The starting design is a helical minibinder of 94 residues, modelled against an RNA-binding S4 domain-containing protein from the Bacteroidota/Chlorobiota group.

Target sequence: MTKKVRIDKWLWAVRIYKTRGMAATACRKGKVIIDNLPVKPSRNVTLDEIINVKKPPVIFTYRIKGLPLKRLSAKLANECFKDLTPQEESDKLKVKELPGFGHRKRGDGRPTKKERRIIDKYNDHL

Starting design: MEKKEFKEKAEYYIARVTQFNVEFMEEYKDKNEDDEEKSEEAKKMLEKLSKIFYAIDSMYLNAEETYNDFEKLDELYDEFLELKEIYEKKIEEQ

In silico complex, binder last:
């Protein structure tokens, strides 16, 4: 069992936000959601909780897999969560960066085989 | 293989349900903040969505130790899609 970690510290430690202050501010602005509710920066998290992080136009979805106490390298940080964000949600960044190009993937609600392989790549370096 | 496919499907469903919850709360808060009747309606919607989310997540978390009921998993997600469609039709009519 690992001990509890504040959500603002966790978000910073796993590199979802660059600084702890930015993570805390995101919580106060309602950008970090657990159990359908915006959370305070002081909310403790545990393994296997699901977190939504709003970084418009994308809503990122993560499952907690590790509870580090300090900021990690990118590789080690990636081992502390599983990125469940569907590919079609992530693709909103591409559309925003390239206005006028309608490169859309199907958003039918079921993952394709290709989408699953991409998710597995981000969740595990093994 | 069956367990891997089940878990991947459940994880995808979990992500879609919880992402809709986020969008619903933001849109509802903006439109119905002071309306007590619509606040109660939103509370009932969130309760239904929460039950669906936890049912799917429980099936995911227990997948290695229990029967992987794909039919029930799909039924839960279909229930979510019905709730989502009802909400989306209401906002289109406004």
């Amino acid at each position: 069992m690992t001990k509890k970690v504040r959500i603002d510290k966790w978000l910073w430690a796993v590199r979802i936000y660059k600084t702890r202050g930015m993570a805390a501010t995101a919580c106060r602005k309602g950008k970090v959601i657990i159990d359908n509710l915006p959370v305070k920066p002081s909310r403790n998290v545990t393994l296997d909780e699901i977190i939504n992080v709003k970084k418009p136009p994308v809503i990122f979805t993560y499952r907690i897999k590790g509870l580090p106490l300090k900021r990690l390298s990118a590789k080690l940080a990636n081992e502390c969560f599983k990125d469940l964000t569907p590919q079609e949600e992530s693709d909103k960044l591409k559309v925003k960066e390239l206005p006028g190009f309608g490169h859309r993937k199907r958003g039918d609600g079921r993952p394709t085989k290709k989408e699953r392989r991409i998710i597995d790549k981000y969740n595990d370096h093994l | 293989m069956e367990k891997k496919e089940f878990k991947e499907k459940a994880e995808y469903y979990i992500a879609r349900v919880t992402q809709f919850n986020v969008e619903f709360m933001e849109e509802y808060k903006d439109k119905n903040e002071d309306d007590e009747e619509k606040s109660e309606e939103a509370k009932k919607m969130l309760e239904k969505l929460s039950k669906i989310f936890y049912a799917i997540d429980s099936m995911y978390l227990n997948a290695e130790e229990t029967y992987n009921d794909f039919e029930k998993l799909d039924e839960l997600y279909d229930e979510f899609l019905e709730l989502k469609e009802i909400y989306e039709k209401k906002i289109e009519e406004q």

The binder's first helix lies across target strands carrying Ile50, Asn52, Lys54 and Ile59, and reaches the loop at Leu84 and Pro86. Its second helix meets target Asp35, Asp48, Ile50 and Arg63. All structures and effects on binding here are computed, not measured. Each variant is made from the baseline, the best design so far, and swapped residues always belong to the binder.

Problem: Tyr12 lies against target Pro86 and Pro111 and hydrogen-bonds to Glu88, while Thr18 hydrogen-bonds to target Asn52. How does swapping Tyr12 to Lys and Thr18 to Met affect predicted affinity?

Solution: It falls far short of the baseline. No reliable pose emerges. Lost aromatic packing may contribute, but the swaps cannot be judged separately.

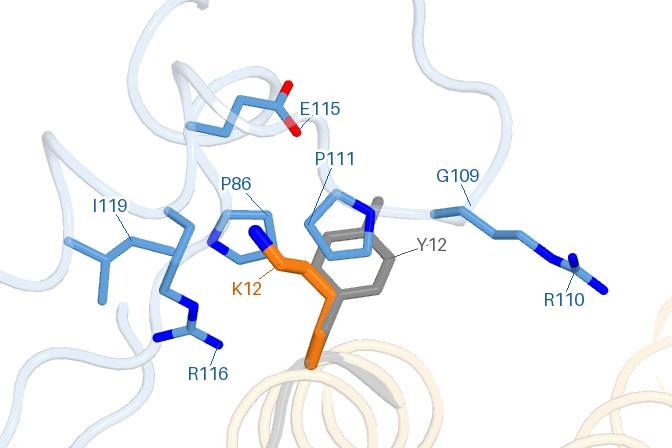
Tyr12 to Lys, overlaid on the baseline pose near target Pro86 and Pro111, with the old side chain gray, the new one orange and target residues blue. These views use one predicted model apiece and draw its polar contacts as dashes; the description keeps to bonds found in a majority of the models.

Problem: Glu8, in the first helix, has no steady target contact. Could Glu8 to Trp give a tighter hold?

Solution: No, the predicted hold is much looser, with no dependable placement. Lost contacts cannot explain this; the bulky ring or the missing charge may be responsible.

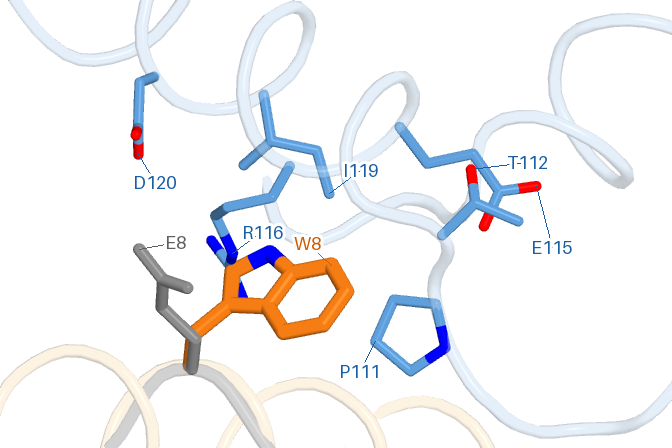
Glu8 to Trp, overlaid on the baseline pose near target Glu115 and Ile119.

Problem: Tyr13 in the first helix has no steady partner, and Tyr54 in the second hydrogen-bonds to target Asp35. Does Tyr13 to Trp with Tyr54 to Ala make a tighter or looser binder?

Solution: Much tighter, by prediction, and both swaps enter the baseline. Trp13 only grazes target Thr112 and Ala54 has no steady contact, but the pose shifts. Binder Glu11, Met25 and Ser50 gain contacts with target Arg63, Ile33 and Asn36 respectively, while binder Ile14 leaves target Ile50. This reseating may explain the gain, which neither swap can claim alone.

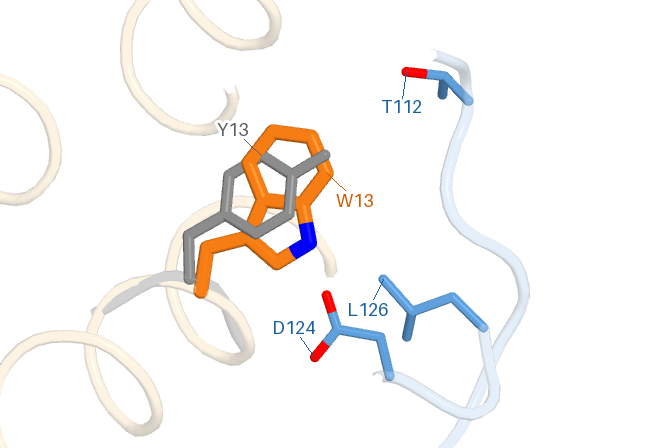
Tyr13 to Trp near target Thr112, with the earlier binder overlaid on the new pose.

Problem: Met25 rests on target Ile33, Asn36 and Pro38, and Tyr60 on target Arg63. How does Met25 to Gln with Tyr60 to Glu compare with the baseline?

Solution: Its computed affinity is far lower, and its pose is uncertain. Both swaps make packing side chains more polar, which probably suits these spots poorly.

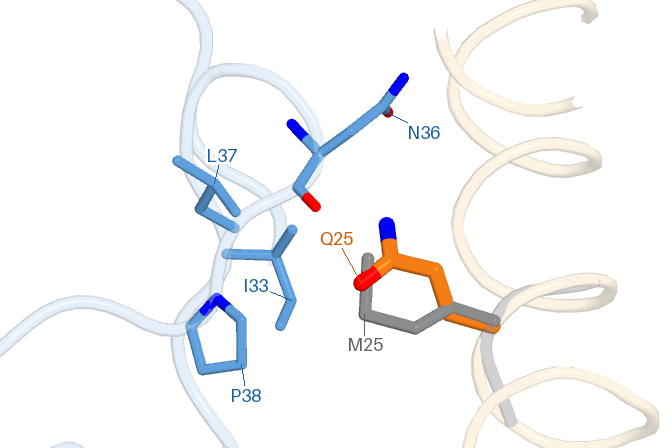
Met25 to Gln, overlaid on the baseline pose near target Ile33, Asn36 and Pro38.

Problem: Leu46 in the second helix has a backbone hydrogen bond with target Asn36; Glu85 in the third has no steady contact. Could Leu46 to Gln with Glu85 to Ile tighten the hold?

Solution: No, the modelled hold is far looser, without a settled pose. A backbone bond needs no particular side chain, so the contacts leave this unexplained.

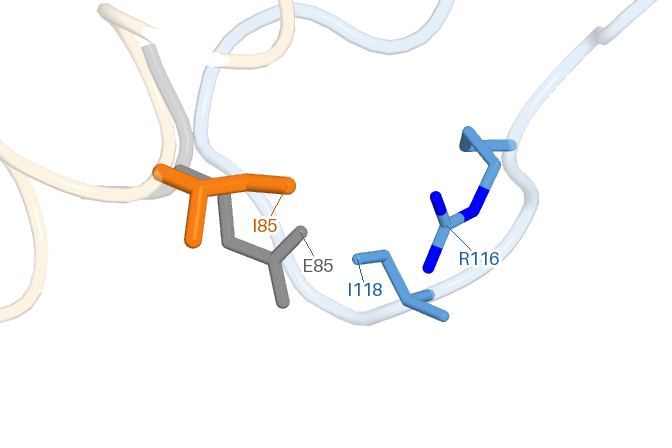
Glu85 to Ile, overlaid on the baseline pose near target Arg116 and Ile118.

Problem: Val22 nestles among target Ile33, Asn52, Lys54 and Ile59, and Phe53 covers target Ile50. Is Val22 to Met with Phe53 to Tyr tighter or looser?

Solution: Far looser in the prediction, which finds no convincing fit. Methionine may crowd the valine's niche, or tyrosine's hydroxyl may sit badly beside a nonpolar side chain.

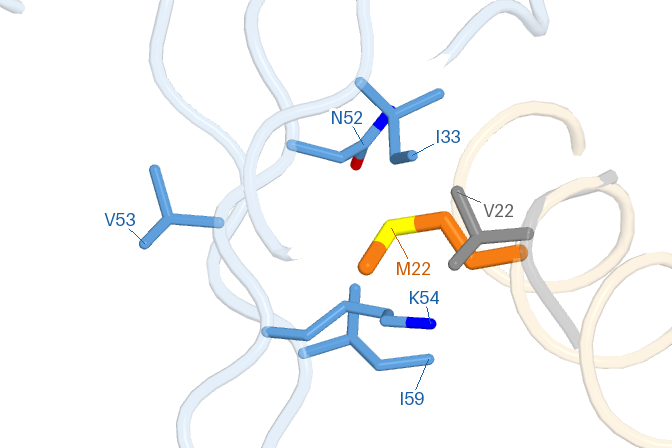
Val22 to Met, overlaid on the baseline pose near target Ile33, Asn52, Lys54 and Ile59.

Problem: Lys9 has no steady partner, and Leu46 has its backbone bond with target Asn36. How does Lys9 to Arg with Leu46 to Glu compare?

Solution: It is predicted to trail the baseline badly, with no trustworthy pose. Both polar replacements of Leu46 accompany losses, so leucine may support the binder's fold, though neither was tested alone.

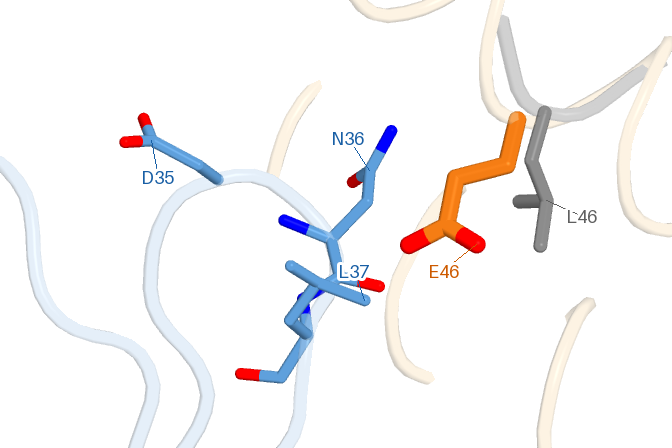
Leu46 to Glu, overlaid on the baseline pose near target Asp35 and Asn36.

Problem: Thr18, midway along the first helix, hydrogen-bonds to target Asn52. Could Thr18 to Lys give a tighter hold?

Solution: Yes, the predicted hold is tighter, and Lys18 joins the baseline. The pose shifts and the lysine lies against target Ile50. Its long hydrocarbon stem plausibly offers packing worth more than threonine's hydrogen bond.

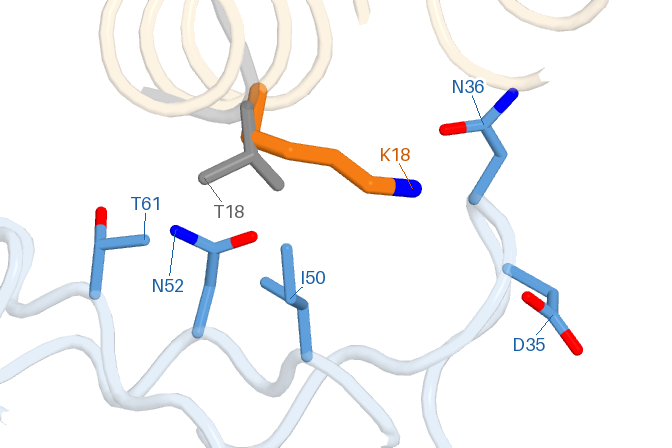
Thr18 to Lys near target Ile50 and Asn52.

Problem: Lys9 now touches target Tyr122, and Tyr60 still leans on target Arg63. Is Lys9 to Met with Tyr60 to Gln tighter or looser?

Solution: Much looser, as computed, and the binder cannot be placed reliably. This second loss involving Tyr60 hints that an aromatic face suits the flat arginine group, though the other swap may contribute.

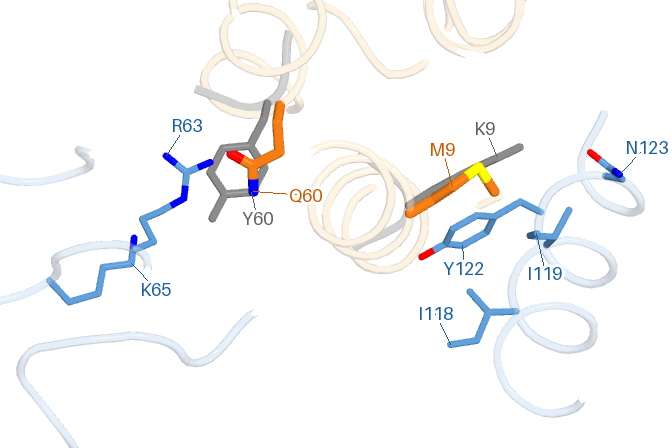
Lys9 to Met and Tyr60 to Gln, overlaid on the baseline pose near target Tyr122 and Arg63.

Problem: Gln19 sits against target Ile59, Pro86 and Glu89. How does Gln19 to Met compare with the baseline?

Solution: Predicted affinity is about the same, so the baseline stays. In a shifted pose, Met19 keeps target Pro86 and Glu89 but loses Ile59, and binder Glu23 gains a salt bridge to target Lys92. These changes may cancel.

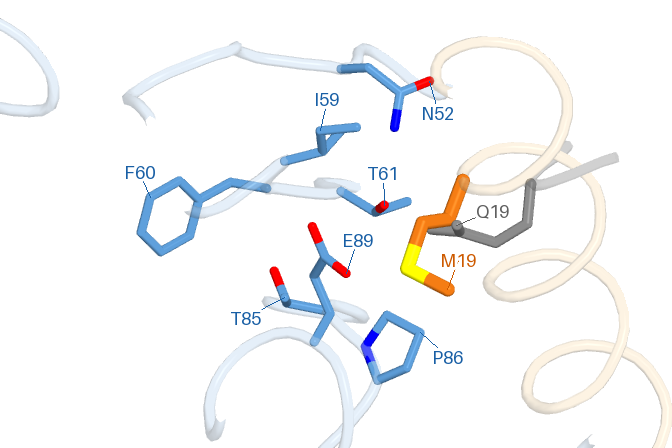
Gln19 to Met near target Ile59, Pro86 and Glu89.

Problem: In the second helix, Phe53 touches target Ile50 and Leu61 touches target Asp48. Could Phe53 to Ile with Leu61 to Ala tighten the hold?

Solution: No, a much looser hold is expected. Neither smaller residue keeps a steady contact. The pose moves, parting binder Ala15 from target Pro86 and binder Met25 from target Ile33. The larger side chains may brace the whole interface.

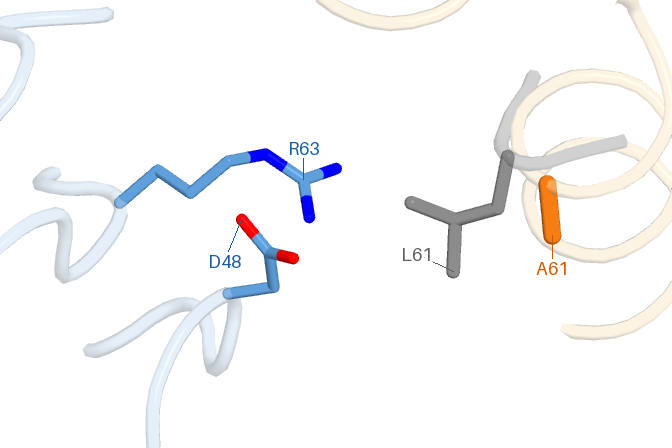
Leu61 to Ala near target Asp48 and Arg63.

Problem: Glu26 lies against target Lys54 in a salt bridge, while Lys84 in the third helix has no steady contact. Is Glu26 to Asp with Lys84 to Gly tighter or looser?

Solution: Far looser by prediction, with the pose unresolved. Aspartate keeps the charge but may lack the reach, and glycine can destabilize a helix.

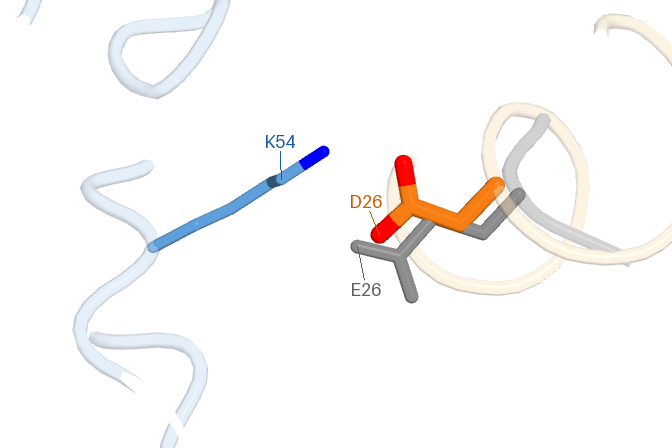
Glu26 to Asp, overlaid on the baseline pose near target Lys54.

Problem: Met25 contacts target Ile33 and Asn36, and Leu61 contacts target Asp48. How does Met25 to Gln with Leu61 to Lys compare?

Solution: Modelled binding falls far below the baseline, and no clear pose forms. Lysine might pair with the aspartate, but any such benefit seems outweighed by lost nonpolar packing.

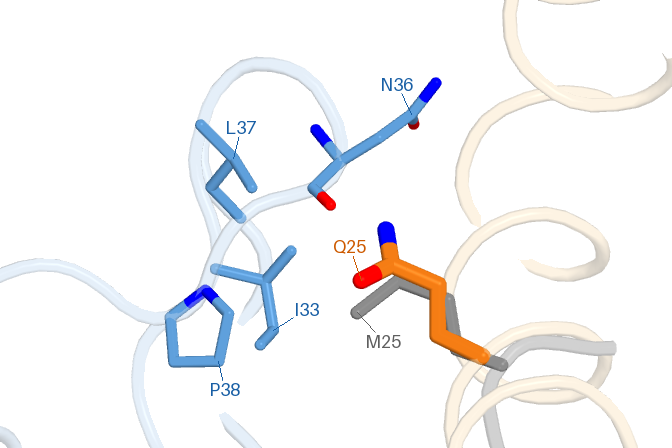
Met25 to Gln, overlaid on the baseline pose near target Ile33 and Asn36.

Problem: Lys9 touches target Tyr122, and Glu26 pairs with target Lys54. Could Lys9 to Tyr with Glu26 to Asp give a tighter hold?

Solution: No, the computed hold is much looser, with no secure placement. Asp26 now features in two losses, which casts suspicion on its shorter reach without isolating it.

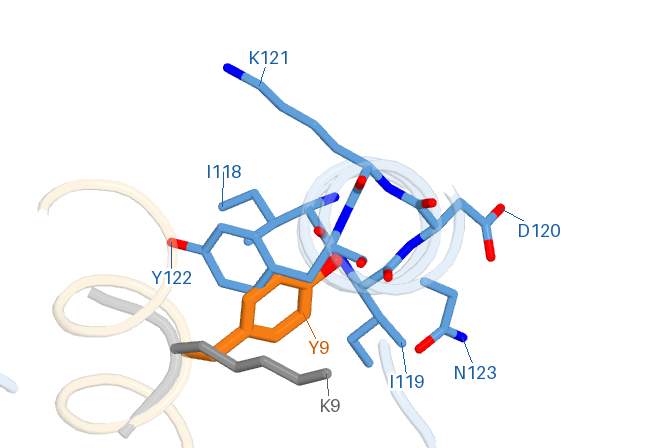
Lys9 to Tyr, overlaid on the baseline pose near target Tyr122.

Problem: Gln19 meets target Ile59, Pro86 and Glu89, and Leu61 meets target Asp48. Is Gln19 to Asn with Leu61 to Asp tighter or looser?

Solution: Much looser, as predicted. Asn19 keeps target Ile59 and Pro86 and hydrogen-bonds to Thr61, and binder Glu23 is no longer close to target Glu89. Asp61, however, has no steady contact. Lost packing and repulsion from target Asp48 are plausible causes.

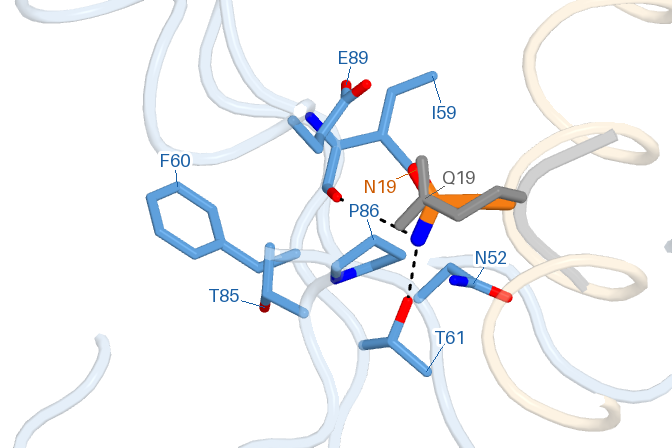
Gln19 to Asn near target Ile59, Thr61 and Pro86.

Problem: Gln19 touches target Ile59, Pro86 and Glu89, and binder Glu23 lies near the like charge of that glutamate. How does Gln19 to Leu with Glu23 to Tyr compare?

Solution: It outperforms the baseline in predicted affinity, and both swaps are kept. Leu19 retains the same partners, while Tyr23 rests on target Arg106. Relief of repulsion and added aromatic packing may help. Leucine's share is unknown, and nonpolar methionine there made little difference.

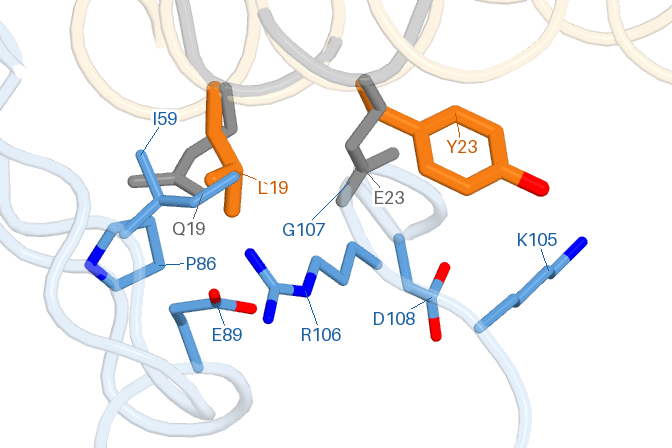
Gln19 to Leu and Glu23 to Tyr near target Ile59, Pro86, Glu89 and Arg106.

Problem: Glu26 now forms salt bridges with target Lys54 and Arg106, and Asp57 with target Arg63. Could Glu26 to Arg with Asp57 to His tighten the hold?

Solution: No, the predicted hold is looser. In a shifted pose, Arg26 only brushes target Ile59, while His57 touches target Ile50 and hydrogen-bonds to the Asp48 backbone. Binder Ile14 regains target Ile50 and binder Tyr60 hydrogen-bonds to target Arg63, but these apparently do not repay the lost salt bridges.

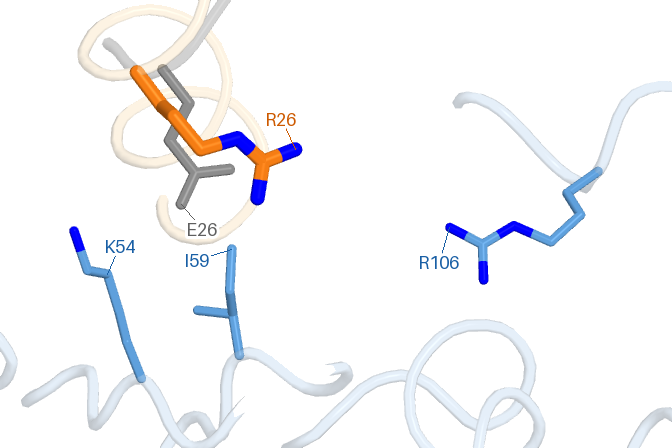
Glu26 to Arg near target Lys54, Ile59 and Arg106.

Problem: Glu5 touches target Tyr122, and Val22 sits among target Ile33, Asn52, Lys54 and Ile59. Is Glu5 to Trp with Val22 to Pro tighter or looser?

Solution: Far looser in the model, with no credible pose. Proline probably distorts the main binding helix, although the tryptophan may also do harm.

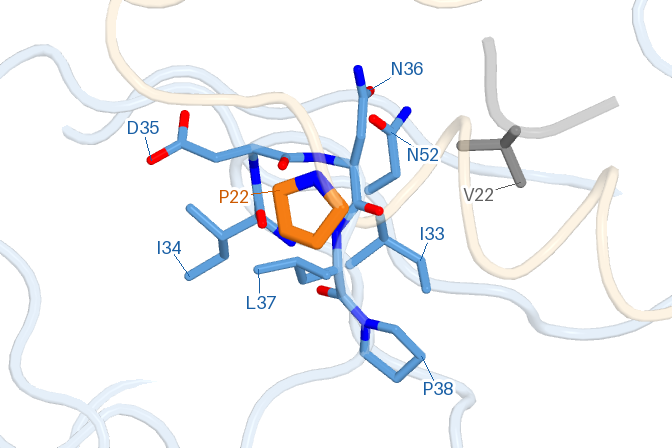
Val22 to Pro, overlaid on the baseline pose near target Ile33 and Asn52.

The best design of the series carries Tyr13 to Trp, Thr18 to Lys, Gln19 to Leu, Glu23 to Tyr and Tyr54 to Ala. It is predicted to bind far better than the start, with a confidently modelled interface.

Final design: MEKKEFKEKAEYWIARVKLFNVYFMEEYKDKNEDDEEKSEEAKKMLEKLSKIFAAIDSMYLNAEETYNDFEKLDELYDEFLELKEIYEKKIEEQ

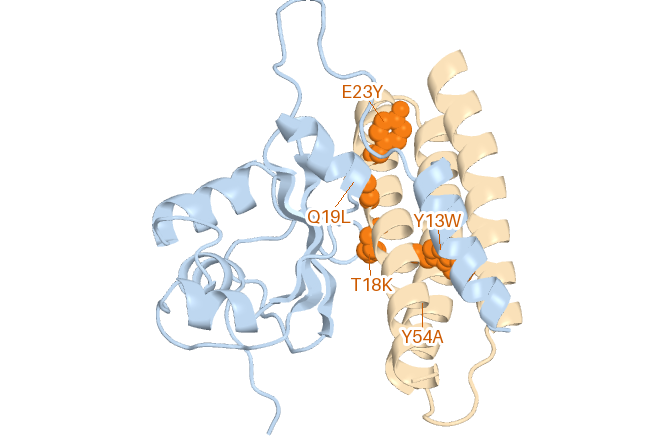
The final complex, with the target pale blue, the binder pale orange and side chains that differ from the start as orange spheres.

The predictions favor a first helix with a nonpolar center: Ala15 and Leu19 by target Pro86, compact Val22 among the strand residues, and Met25 on target Ile33. They also favor the long Lys18 reaching target Ile50. Binder Tyr12 and Trp13 meet the target helix at Ile118 and Ile119, and binder Tyr23 meets target Arg106. The second helix adds bulky Phe53, Tyr60 and Leu61 against target Ile50, Arg63 and Asp48 respectively.

Around this packing, the favored charges complement the target: binder Glu11 and Asp57 at target Arg63, binder Glu26 at target Lys54 and Arg106, and binder Arg16 at target Glu88 and Glu115.

The clearest thing to avoid is tryptophan at binder position 8. With less certainty, because the swaps came in pairs, the predictions also disfavor lysine at 12, methionine or proline at 22, polar residues at 25 or 46, a shortened or reversed charge at 26, loss of the rings at 53 and 60, and small or charged side chains at 61.